Engineer: The target is a RelE/ParE family toxin from a type II toxin-antitoxin system: MGYSVRFTQYARNDLARLYDWLLQRAESGFTVVERALQAIRDGVTVLALAPLSCRKAVPADPFLRELVIGFGASGYVLLFEVESNQVVTVLAVRHQREDDYH

The starting nanobody, numbered sequentially along its chain, is: EVQLVESGGRLVRTGGSLRLSCAASGFTSDILIMGWFRQAPGKEREVVAAINIINGKTWHADFVKGRFTISRDNAKNTVYLQMNSLKPEDTAVYYCAALVLRRGRSAELLFYWGQGTQVTVSS

The predicted pose of the binder on its target:
């Protein structure tokens, strides 16, 4: 395991809102919620192993990165910072909106 | 760890009411969402209702809207499911569940489940 992955309180709040959103859109099936959770868990594994392979969030900061997690027709974006000595801090989590496709 | 204990399931008549309780203990500050699921024999487990622990918003499945209400006692980390106008098709094992983001070295999103409580609605 290369990096410790941590979530800020704001990113934890984002996760709660995202799952609230998923439940509002989910039909009665539990399987879709589980697949979304697994996709996000797999994304956290990427951050633990190779955070600097993720794209830069802004060109000028090589340590502020985004991970796009594909799921269904859209997905999720984890905004994170690579800190010194093998720490990754997730700053925000958002749903990838349809208007993000160009 | 988070531990969940349900109570309140029993036999009731069609049209009756029942209140389920779920007490959470352990590292409850890591809980993001709590909810109720149910599973009838031969069917998949399905979400009944959920409450966002952070902002208090509730969600109910369409098949229970107007009949079931999820609520929370913040002082005791207890979640309730008030079940009214019960029908035979509501017969199932009801599970309390919590979505938890475990803090630490490598963050994990996990569901924790209670043991379940049987609700039986007789004609």
């Amino acid at each position: 395991m290369g990096y410790s992955v941590r979530f800020t309180q704001y990113a934890r709040n984002d996760l709660a809102r995202l799952y609230d959103w998923l439940l509002q859109r989910a039909e009665s099936g539990f399987t879709v919620v589980e697949r979304a959770l697994q996709a996000i868990r797999d994304g956290v594994t990427v951050l633990a192993l190779a955070p600097l392979s993720c794209r830069k969030a802004v060109p000028a900061d090589p340590f502020l990165r985004e991970l796009v997690i594909g799921f269904g027709a859209s997905g999720y974006v984890l905004l994170f910072e690579v800190e010194s000595n093998q720490v990754v801090t997730v700053l925000a989590v958002r749903h990838q909106r349809e208007d993000d496709y160009h | 760890e988070v531990q969940l204990v349900e109570s309140g399931g029993r036999l009731v008549r069609t049209g009756g009411s029942l209140r389920l309780s779920c007490a959470a203990s352990g590292f409850t500050s890591d809980i993001l969402i709590m909810g109720w699921f149910r599973q009838a024999p031969g069917k998949e487990r399905e979400v009944v209702a959920a409450i966002n622990i952070i902002n208090g918003k509730t969600w109910h499945a369409d098949f229970v809207k107007g009949r079931f209400t999820i609520s929370r006692d913040n002082a005791k980390n207890t979640v309730y499911l008030q079940m009214n106008s019960l029908k035979p098709e509501d017969t199932a094992v009801y599970y309390c569940a919590a979505l938890v983001l475990r803090r630490g070295r490598s963050a994990e999103l996990l569901f924790y489940w209670g043991q379940g409580t049987q609700v039986t609605v007789s004609s």

Where do they meet?

Analyst: Mostly along the toxin's helices. The binder's CDR3 covers a hydrophobic surface including target Phe7, Leu15, Tyr19 and Leu37, and pairs with a strand at target Val5. CDR1 and CDR2 lie along the helix bearing target Arg12, while framework aromatics meet target Phe30. Every structure and outcome here is computed, and none is measured.

Engineer: What is the net effect of changing the binder's arginine 103 to tryptophan?

Analyst: This CDR3 arginine sits near the like charge of target Arg12. The prediction is a net loss in binding. The mutant has no reliable pose, so contacts cannot explain why removing an apparent repulsion hurts.

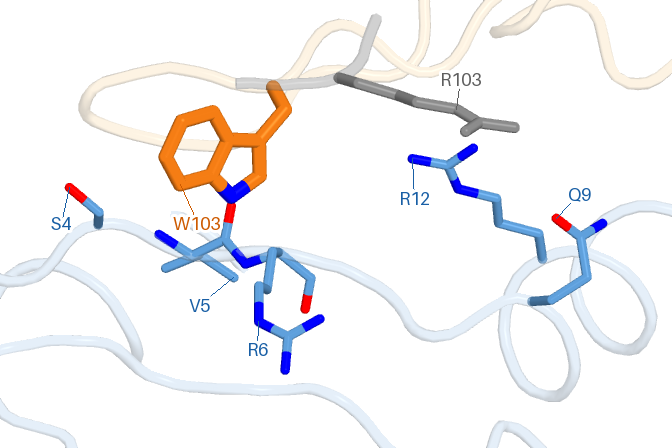
Arginine 103 to tryptophan near target Gln9 and Arg12, with the old side chain gray, the new one orange and target residues blue. The close-ups each come from a single predicted structure, whose polar contacts are dashed; the discussion ignores those that don't recur across predictions.

Engineer: Briefly, what does serine 106 to valine do?

Analyst: Ser106, in CDR3, only grazes target Val5. The edit greatly improves predicted binding, giving the best design so far. Valine packs against target Val5 and Ala48, probably filling a small hydrophobic hollow. Binder Arg105 also gains contacts with target Tyr3 and Ser4, though binder Leu109 leaves target Leu15.

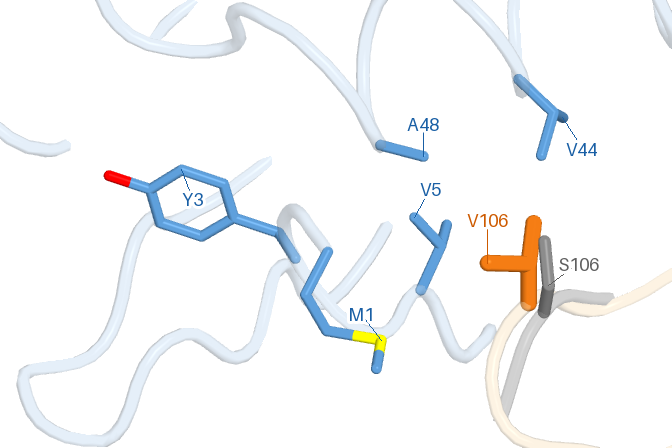
Serine 106 to valine, with target Val5, Val44 and Ala48.

Engineer: Building on that, would leucine 101 to glutamate leave binding unaffected?

Analyst: Leu101, in CDR3, rests against target Phe7, Arg12 and Leu15, and its backbone hydrogen bonds to that arginine. Predicted binding drops sharply, and the mutant cannot be placed with confidence. Burying a charge among hydrophobic groups likely costs more than pairing with the arginine could repay.

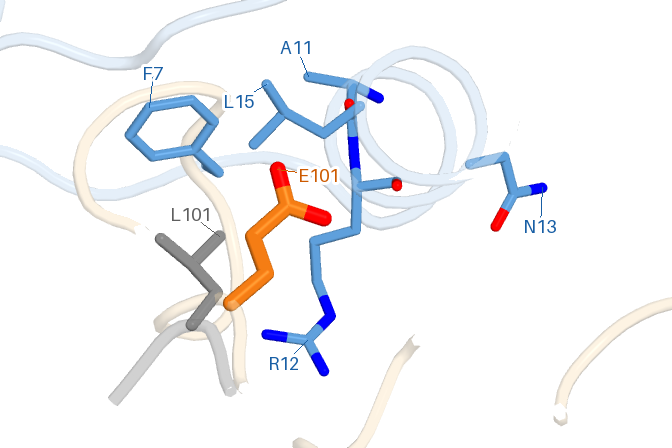
Leucine 101 to glutamate, overlaid on the earlier pose, with target Phe7, Arg12 and Leu15.

Engineer: How would valine 106 to leucine change engagement with the target?

Analyst: Val106 touches target Val5 and Ala48. Modelled engagement is much weaker, with no dependable pose, so valine stays. Leucine is also hydrophobic but reaches farther, which suggests the hollow has room only for a compact side chain.

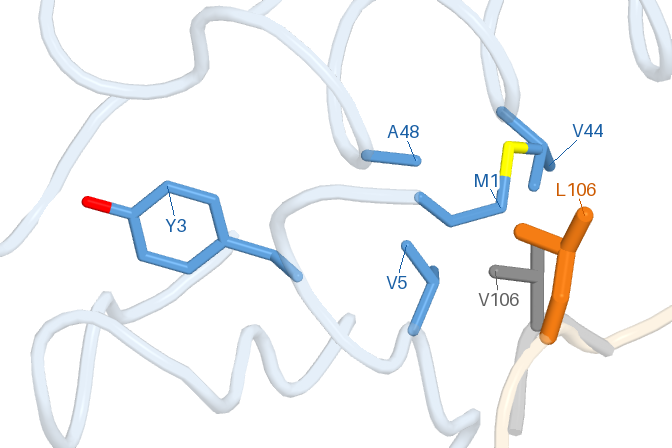
Valine 106 to leucine, with target Val5, Val44 and Ala48.

Engineer: Can you tell me whether arginine 105 to serine helps or damages the interface?

Analyst: Arg105, in CDR3, lies against target Ser4, hydrogen bonds to the backbone of target Tyr3, and pairs backbones with target Val5. Binding is expected to suffer badly. Serine keeps only the backbone pairing, while binder Leu101 and Val106 lose their packing on target Leu15 and Val5, respectively. A long side chain lying along the strand may steady the loop.

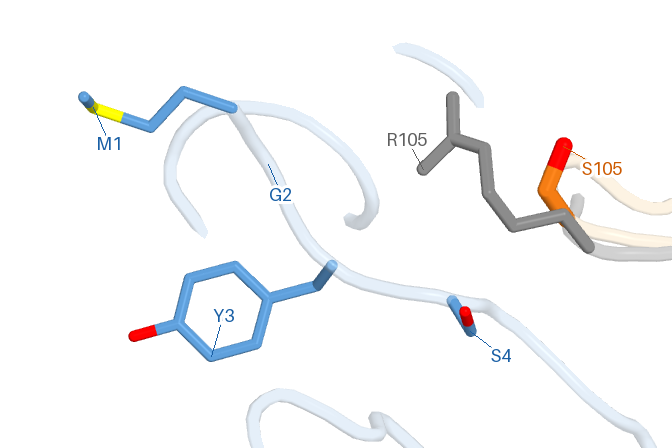
Arginine 105 to serine, with target Tyr3 and Ser4.

Engineer: What is the net effect of aspartate 30 to isoleucine?

Analyst: Asp30, in CDR1, hydrogen bonds through its backbone to target Arg12. A large net loss is predicted, and no trustworthy pose emerges. Isoleucine has the same backbone, so perhaps the aspartate matters for loop shape or for its charge near the arginine.

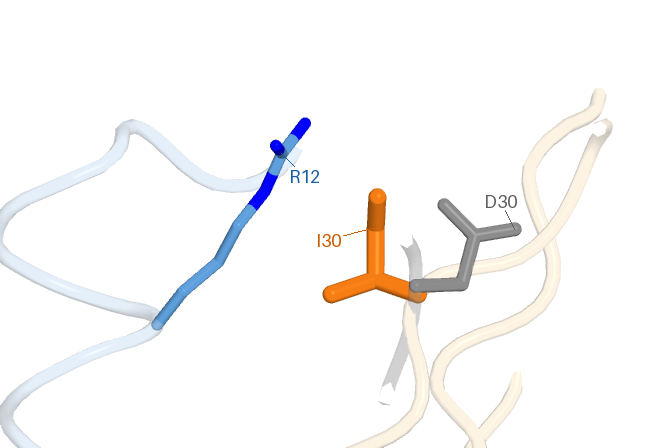
Aspartate 30 to isoleucine, with target Arg12.

Engineer: In short, leucine 32 to valine and binding?

Analyst: Leu32, in CDR1, packs against target Arg12 and Leu15. The edit severely impairs predicted binding and leaves the pose uncertain. Valine may be too short to reach the same surface.

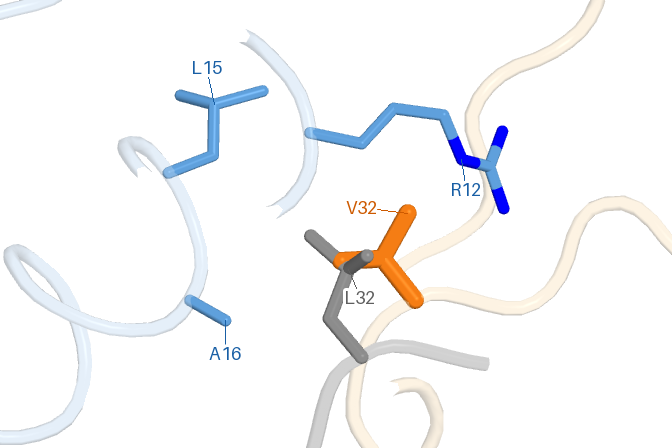
Leucine 32 to valine, with target Arg12, Leu15 and Ala16.

Engineer: Would methionine 34 to valine leave binding as it is?

Analyst: Met34, in CDR1, has no lasting contact with the target. Predicted binding rises, and this becomes the best design so far. Valine makes no steady contact either, but binder Ile54 now reaches target Ala16. The effect is probably indirect, through how the loops sit on the nanobody's core.

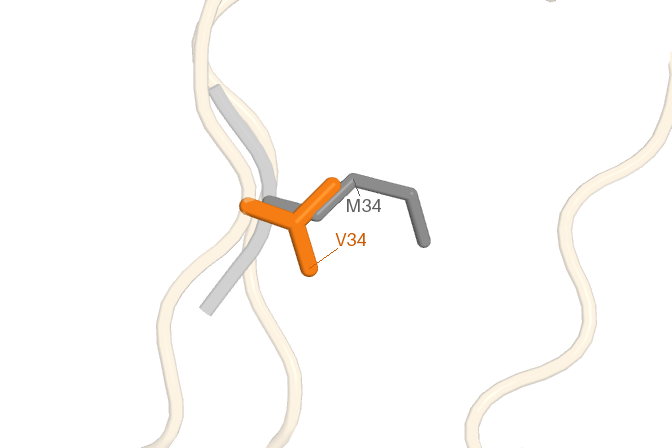
Methionine 34 to valine, with no target residue close enough to draw.

Engineer: How would leucine 109 to tyrosine change engagement?

Analyst: Leu109, in CDR3, nestles among target Tyr19, Leu37 and Ile40, with its backbone bonded to target Arg41. Computed engagement weakens greatly, without a convincing pose. A large ring tipped with a hydroxyl likely fits this hydrophobic space poorly.

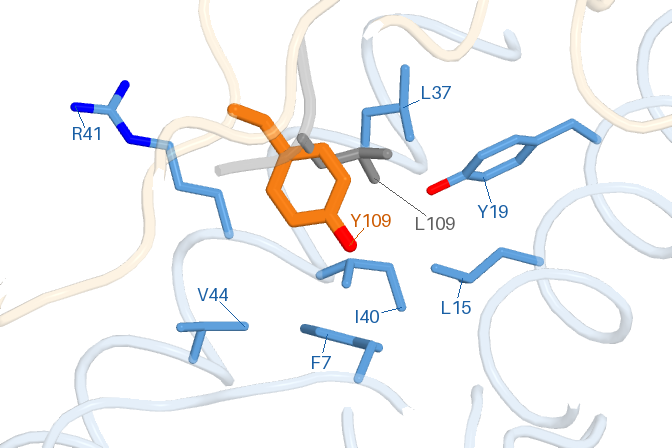
Leucine 109 to tyrosine, with target Tyr19, Leu37, Ile40 and Arg41.

Engineer: Does leucine 109 to arginine benefit or damage the interface?

Analyst: It replaces the same leucine against target Tyr19, Leu37 and Ile40. Binding is predicted to suffer heavily, and again the pose is unresolved. Arginine would bring a charge into that greasy patch, next to target Arg41, which plausibly repels it.

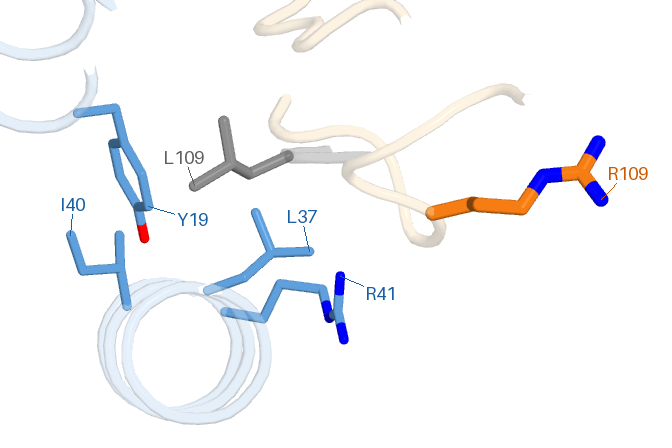
Leucine 109 to arginine, overlaid on the earlier pose, with target Tyr19, Leu37, Ile40 and Arg41.

Engineer: What is the net result of isoleucine 33 to serine?

Analyst: Ile33, in CDR1, touches target Ala16, Tyr19, Asp20 and Leu23. A net gain is predicted, so serine joins both valines in the best design so far. It keeps only the Tyr19 contact, and its neighbours rearrange. Binder Asn52 bonds to target Asp20, binder Leu99 reaches target Leu37, and binder Phe111 replaces Leu109 against target Tyr19. Binder Leu32 and Ile54 leave target Ala16. The smaller residue may let the surfaces settle together better.

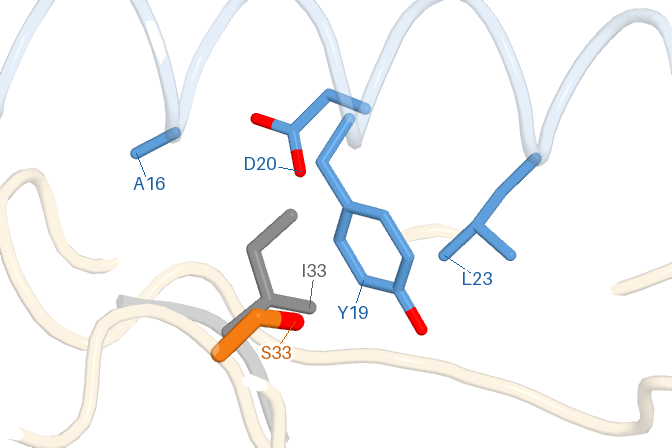
Isoleucine 33 to serine, with target Ala16, Tyr19, Asp20 and Leu23.

Engineer: Briefly, leucine 109 to phenylalanine?

Analyst: Leu109 now packs against target Leu37 and Ile40. The edit impairs predicted binding. Phenylalanine keeps the backbone bond to target Arg41 and touches target Leu15, Ile40 and Arg41, but gives up Leu37. Binder Leu101 also loses target Leu15, so the ring may be crowding its neighbour. Even without a polar tip, it seems to fit less well than leucine.

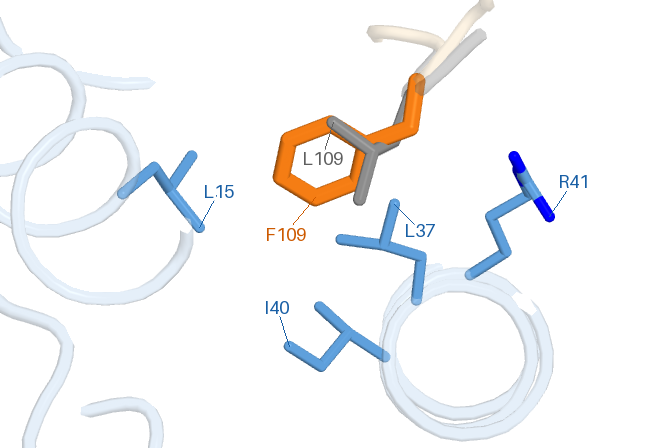
Leucine 109 to phenylalanine, with target Leu15, Leu37, Ile40 and Arg41.

Engineer: Is binding affected by asparagine 55 to lysine?

Analyst: Asn55, in CDR2, makes no consistent target contact. Predicted binding is essentially unaffected, so asparagine stays. Lysine reaches target Asn13, while binder Asn52 loses its bond to target Asp20. These changes may cancel, or both may be minor.

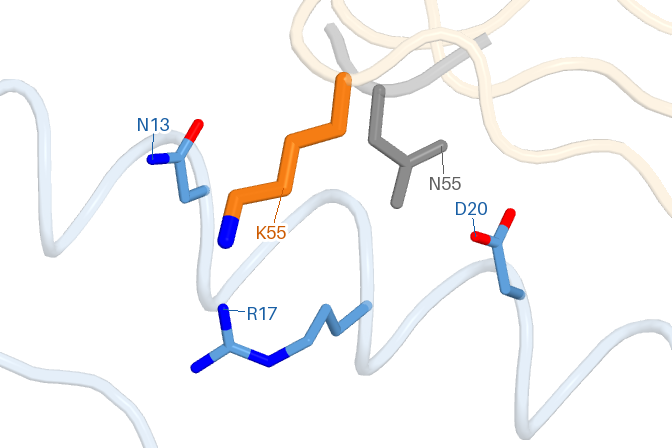
Asparagine 55 to lysine, with target Asn13, Arg17 and Asp20.

Engineer: How would isoleucine 54 to serine change engagement?

Analyst: Ile54, in CDR2, leans on target Arg12 and Asn13. Modelled engagement is about the same, and the edit is not kept. Serine hydrogen bonds to target Asn13, while the bond from binder Asn52 to target Asp20 disappears. This polar part of the helix seems to accept either packing or hydrogen bonding.

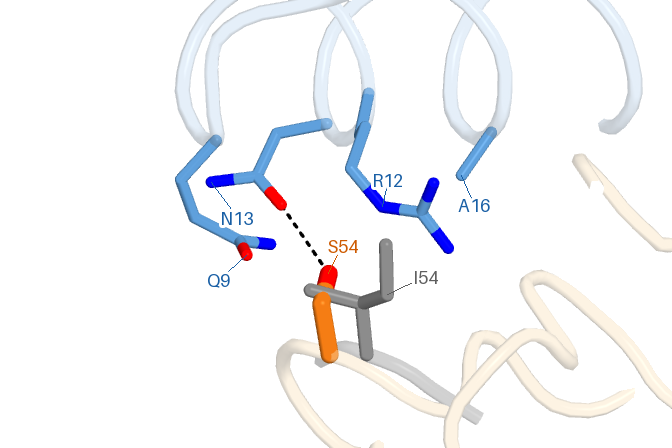
Isoleucine 54 to serine, with target Arg12 and Asn13.

Engineer: Can you tell whether asparagine 52 to lysine harms or helps the interface?

Analyst: Asn52, in CDR2, hydrogen bonds to target Asp20. Binding is expected to suffer greatly, with no credible pose. Other mutants shed that bond harmlessly, so the likelier cause is lysine itself, perhaps its length or its positive charge near target Arg17.

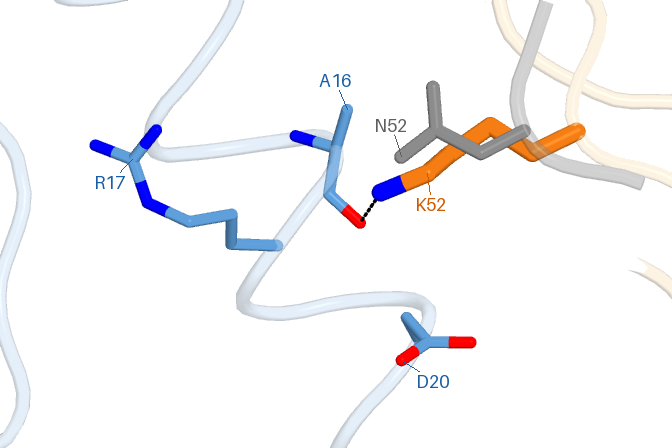
Asparagine 52 to lysine, with target Ala16, Arg17 and Asp20.

Engineer: And the net effect of asparagine 52 to glutamate?

Analyst: The starting point is the same bond to target Asp20. No net effect is predicted, and asparagine remains. Glutamate packs against target Ala16, close to the like charge of Asp20, and binder Ile54 loses target Asn13. Nearby target Arg17 might offset the repulsion. Judging charge from the nearest partner alone would mislead here.

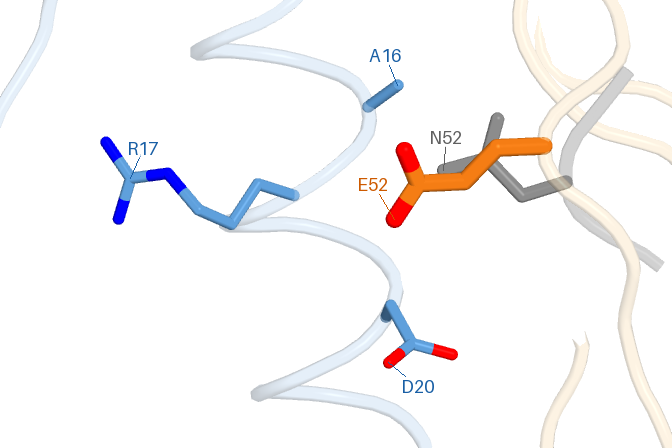
Asparagine 52 to glutamate, with target Ala16, Arg17 and Asp20.

Engineer: In brief, asparagine 55 to aspartate?

Analyst: Asn55 has no steady partner on the target. The edit has no appreciable predicted effect and is not carried forward. Aspartate finds no partner either, which suggests a peripheral position that tolerates either charge.

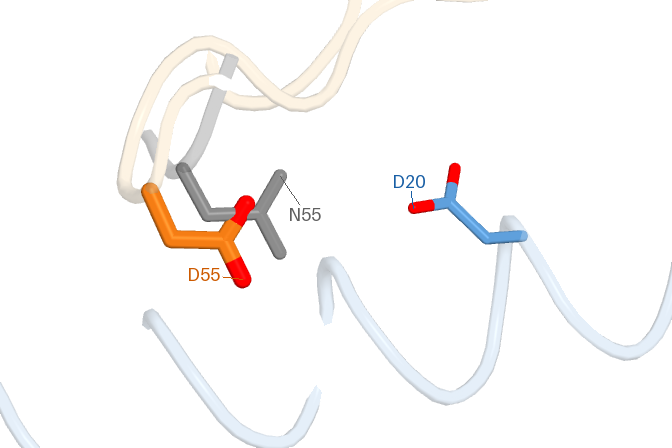
Asparagine 55 to aspartate, with target Asp20.

Engineer: Would leucine 110 to aspartate affect binding?

Analyst: Leu110, in CDR3, just brushes target Arg41. Computed binding is essentially unaffected, so leucine stays. Aspartate also only skims that arginine, apparently too loosely to make a useful salt bridge.

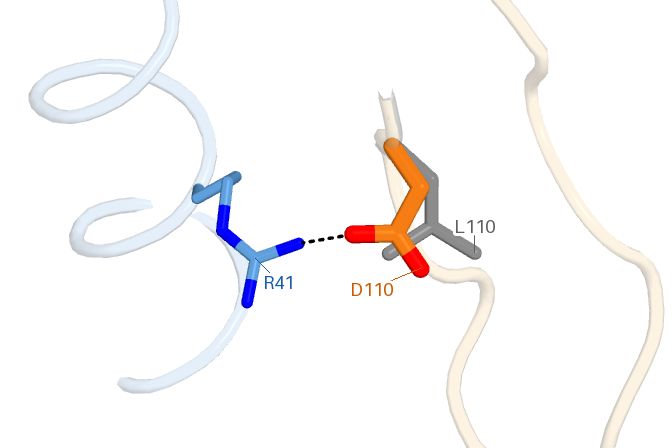
Leucine 110 to aspartate, with target Arg41.

Engineer: How would arginine 105 to glutamate change engagement?

Analyst: Arg105 still contacts target Tyr3, Ser4 and Val5. Predicted engagement is about unchanged, and arginine is retained. Glutamate loses the Tyr3 bond but keeps the Val5 backbone pairing and, unlike serine, the packing on Ser4. Length therefore seems to matter more than charge.

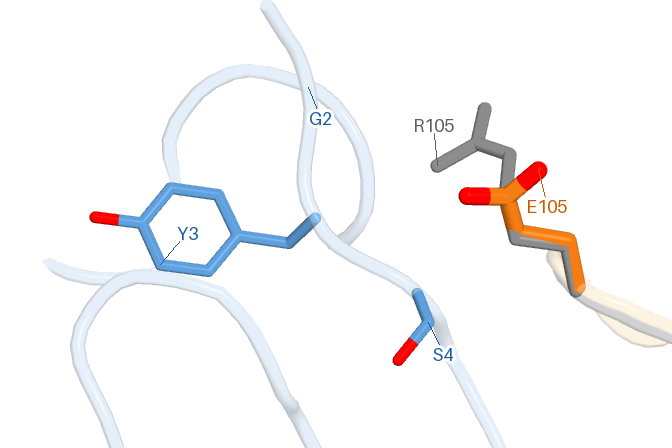
Arginine 105 to glutamate, with target Gly2, Tyr3 and Ser4.

Engineer: Which design comes out best overall?

Analyst: The one combining serine 106 to valine, methionine 34 to valine and isoleucine 33 to serine. It is predicted to bind far better than the start, with a confidently modelled interface.

Its sequence is: EVQLVESGGRLVRTGGSLRLSCAASGFTSDILSVGWFRQAPGKEREVVAAINIINGKTWHADFVKGRFTISRDNAKNTVYLQMNSLKPEDTAVYYCAALVLRRGRVAELLFYWGQGTQVTVSS

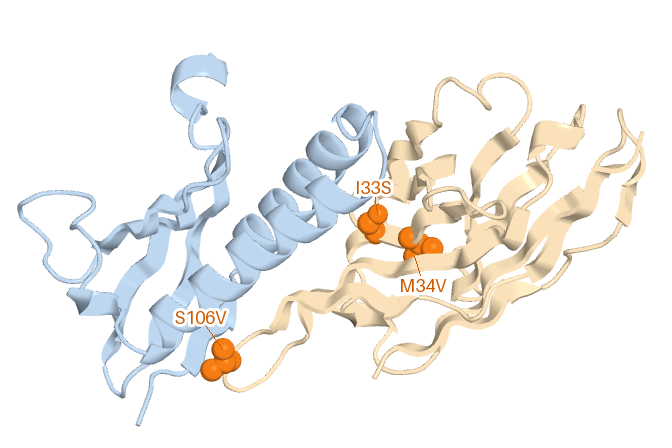
The final complex, with the target pale blue, the binder pale orange and side chains that differ from the start as orange spheres.

Engineer: So what does this target want from a binder?

Analyst: The predictions favor closely fitted hydrophobic side chains. Binder Leu32 and Leu101 cover the surface around target Arg12 and Leu15, binder Leu109 meets target Leu37 and Ile40, and a compact valine at 106 sits against target Val5 and Ala48. Binder Phe37, Phe111 and Trp113 surround target Phe30, though no mutant probes them.

Elsewhere on the binder, they favor a long side chain at 105 beside the target's strand, aspartate over isoleucine at 30, a small serine at 33 and valine at 34. Positions 54, 55 and 110 tolerate the polar replacements tried. The predictions argue against charge at 101 or 109, rings at 109, tryptophan at 103, lysine at 52, a longer side chain than valine at 106, and shortening 32 to valine or 105 to serine.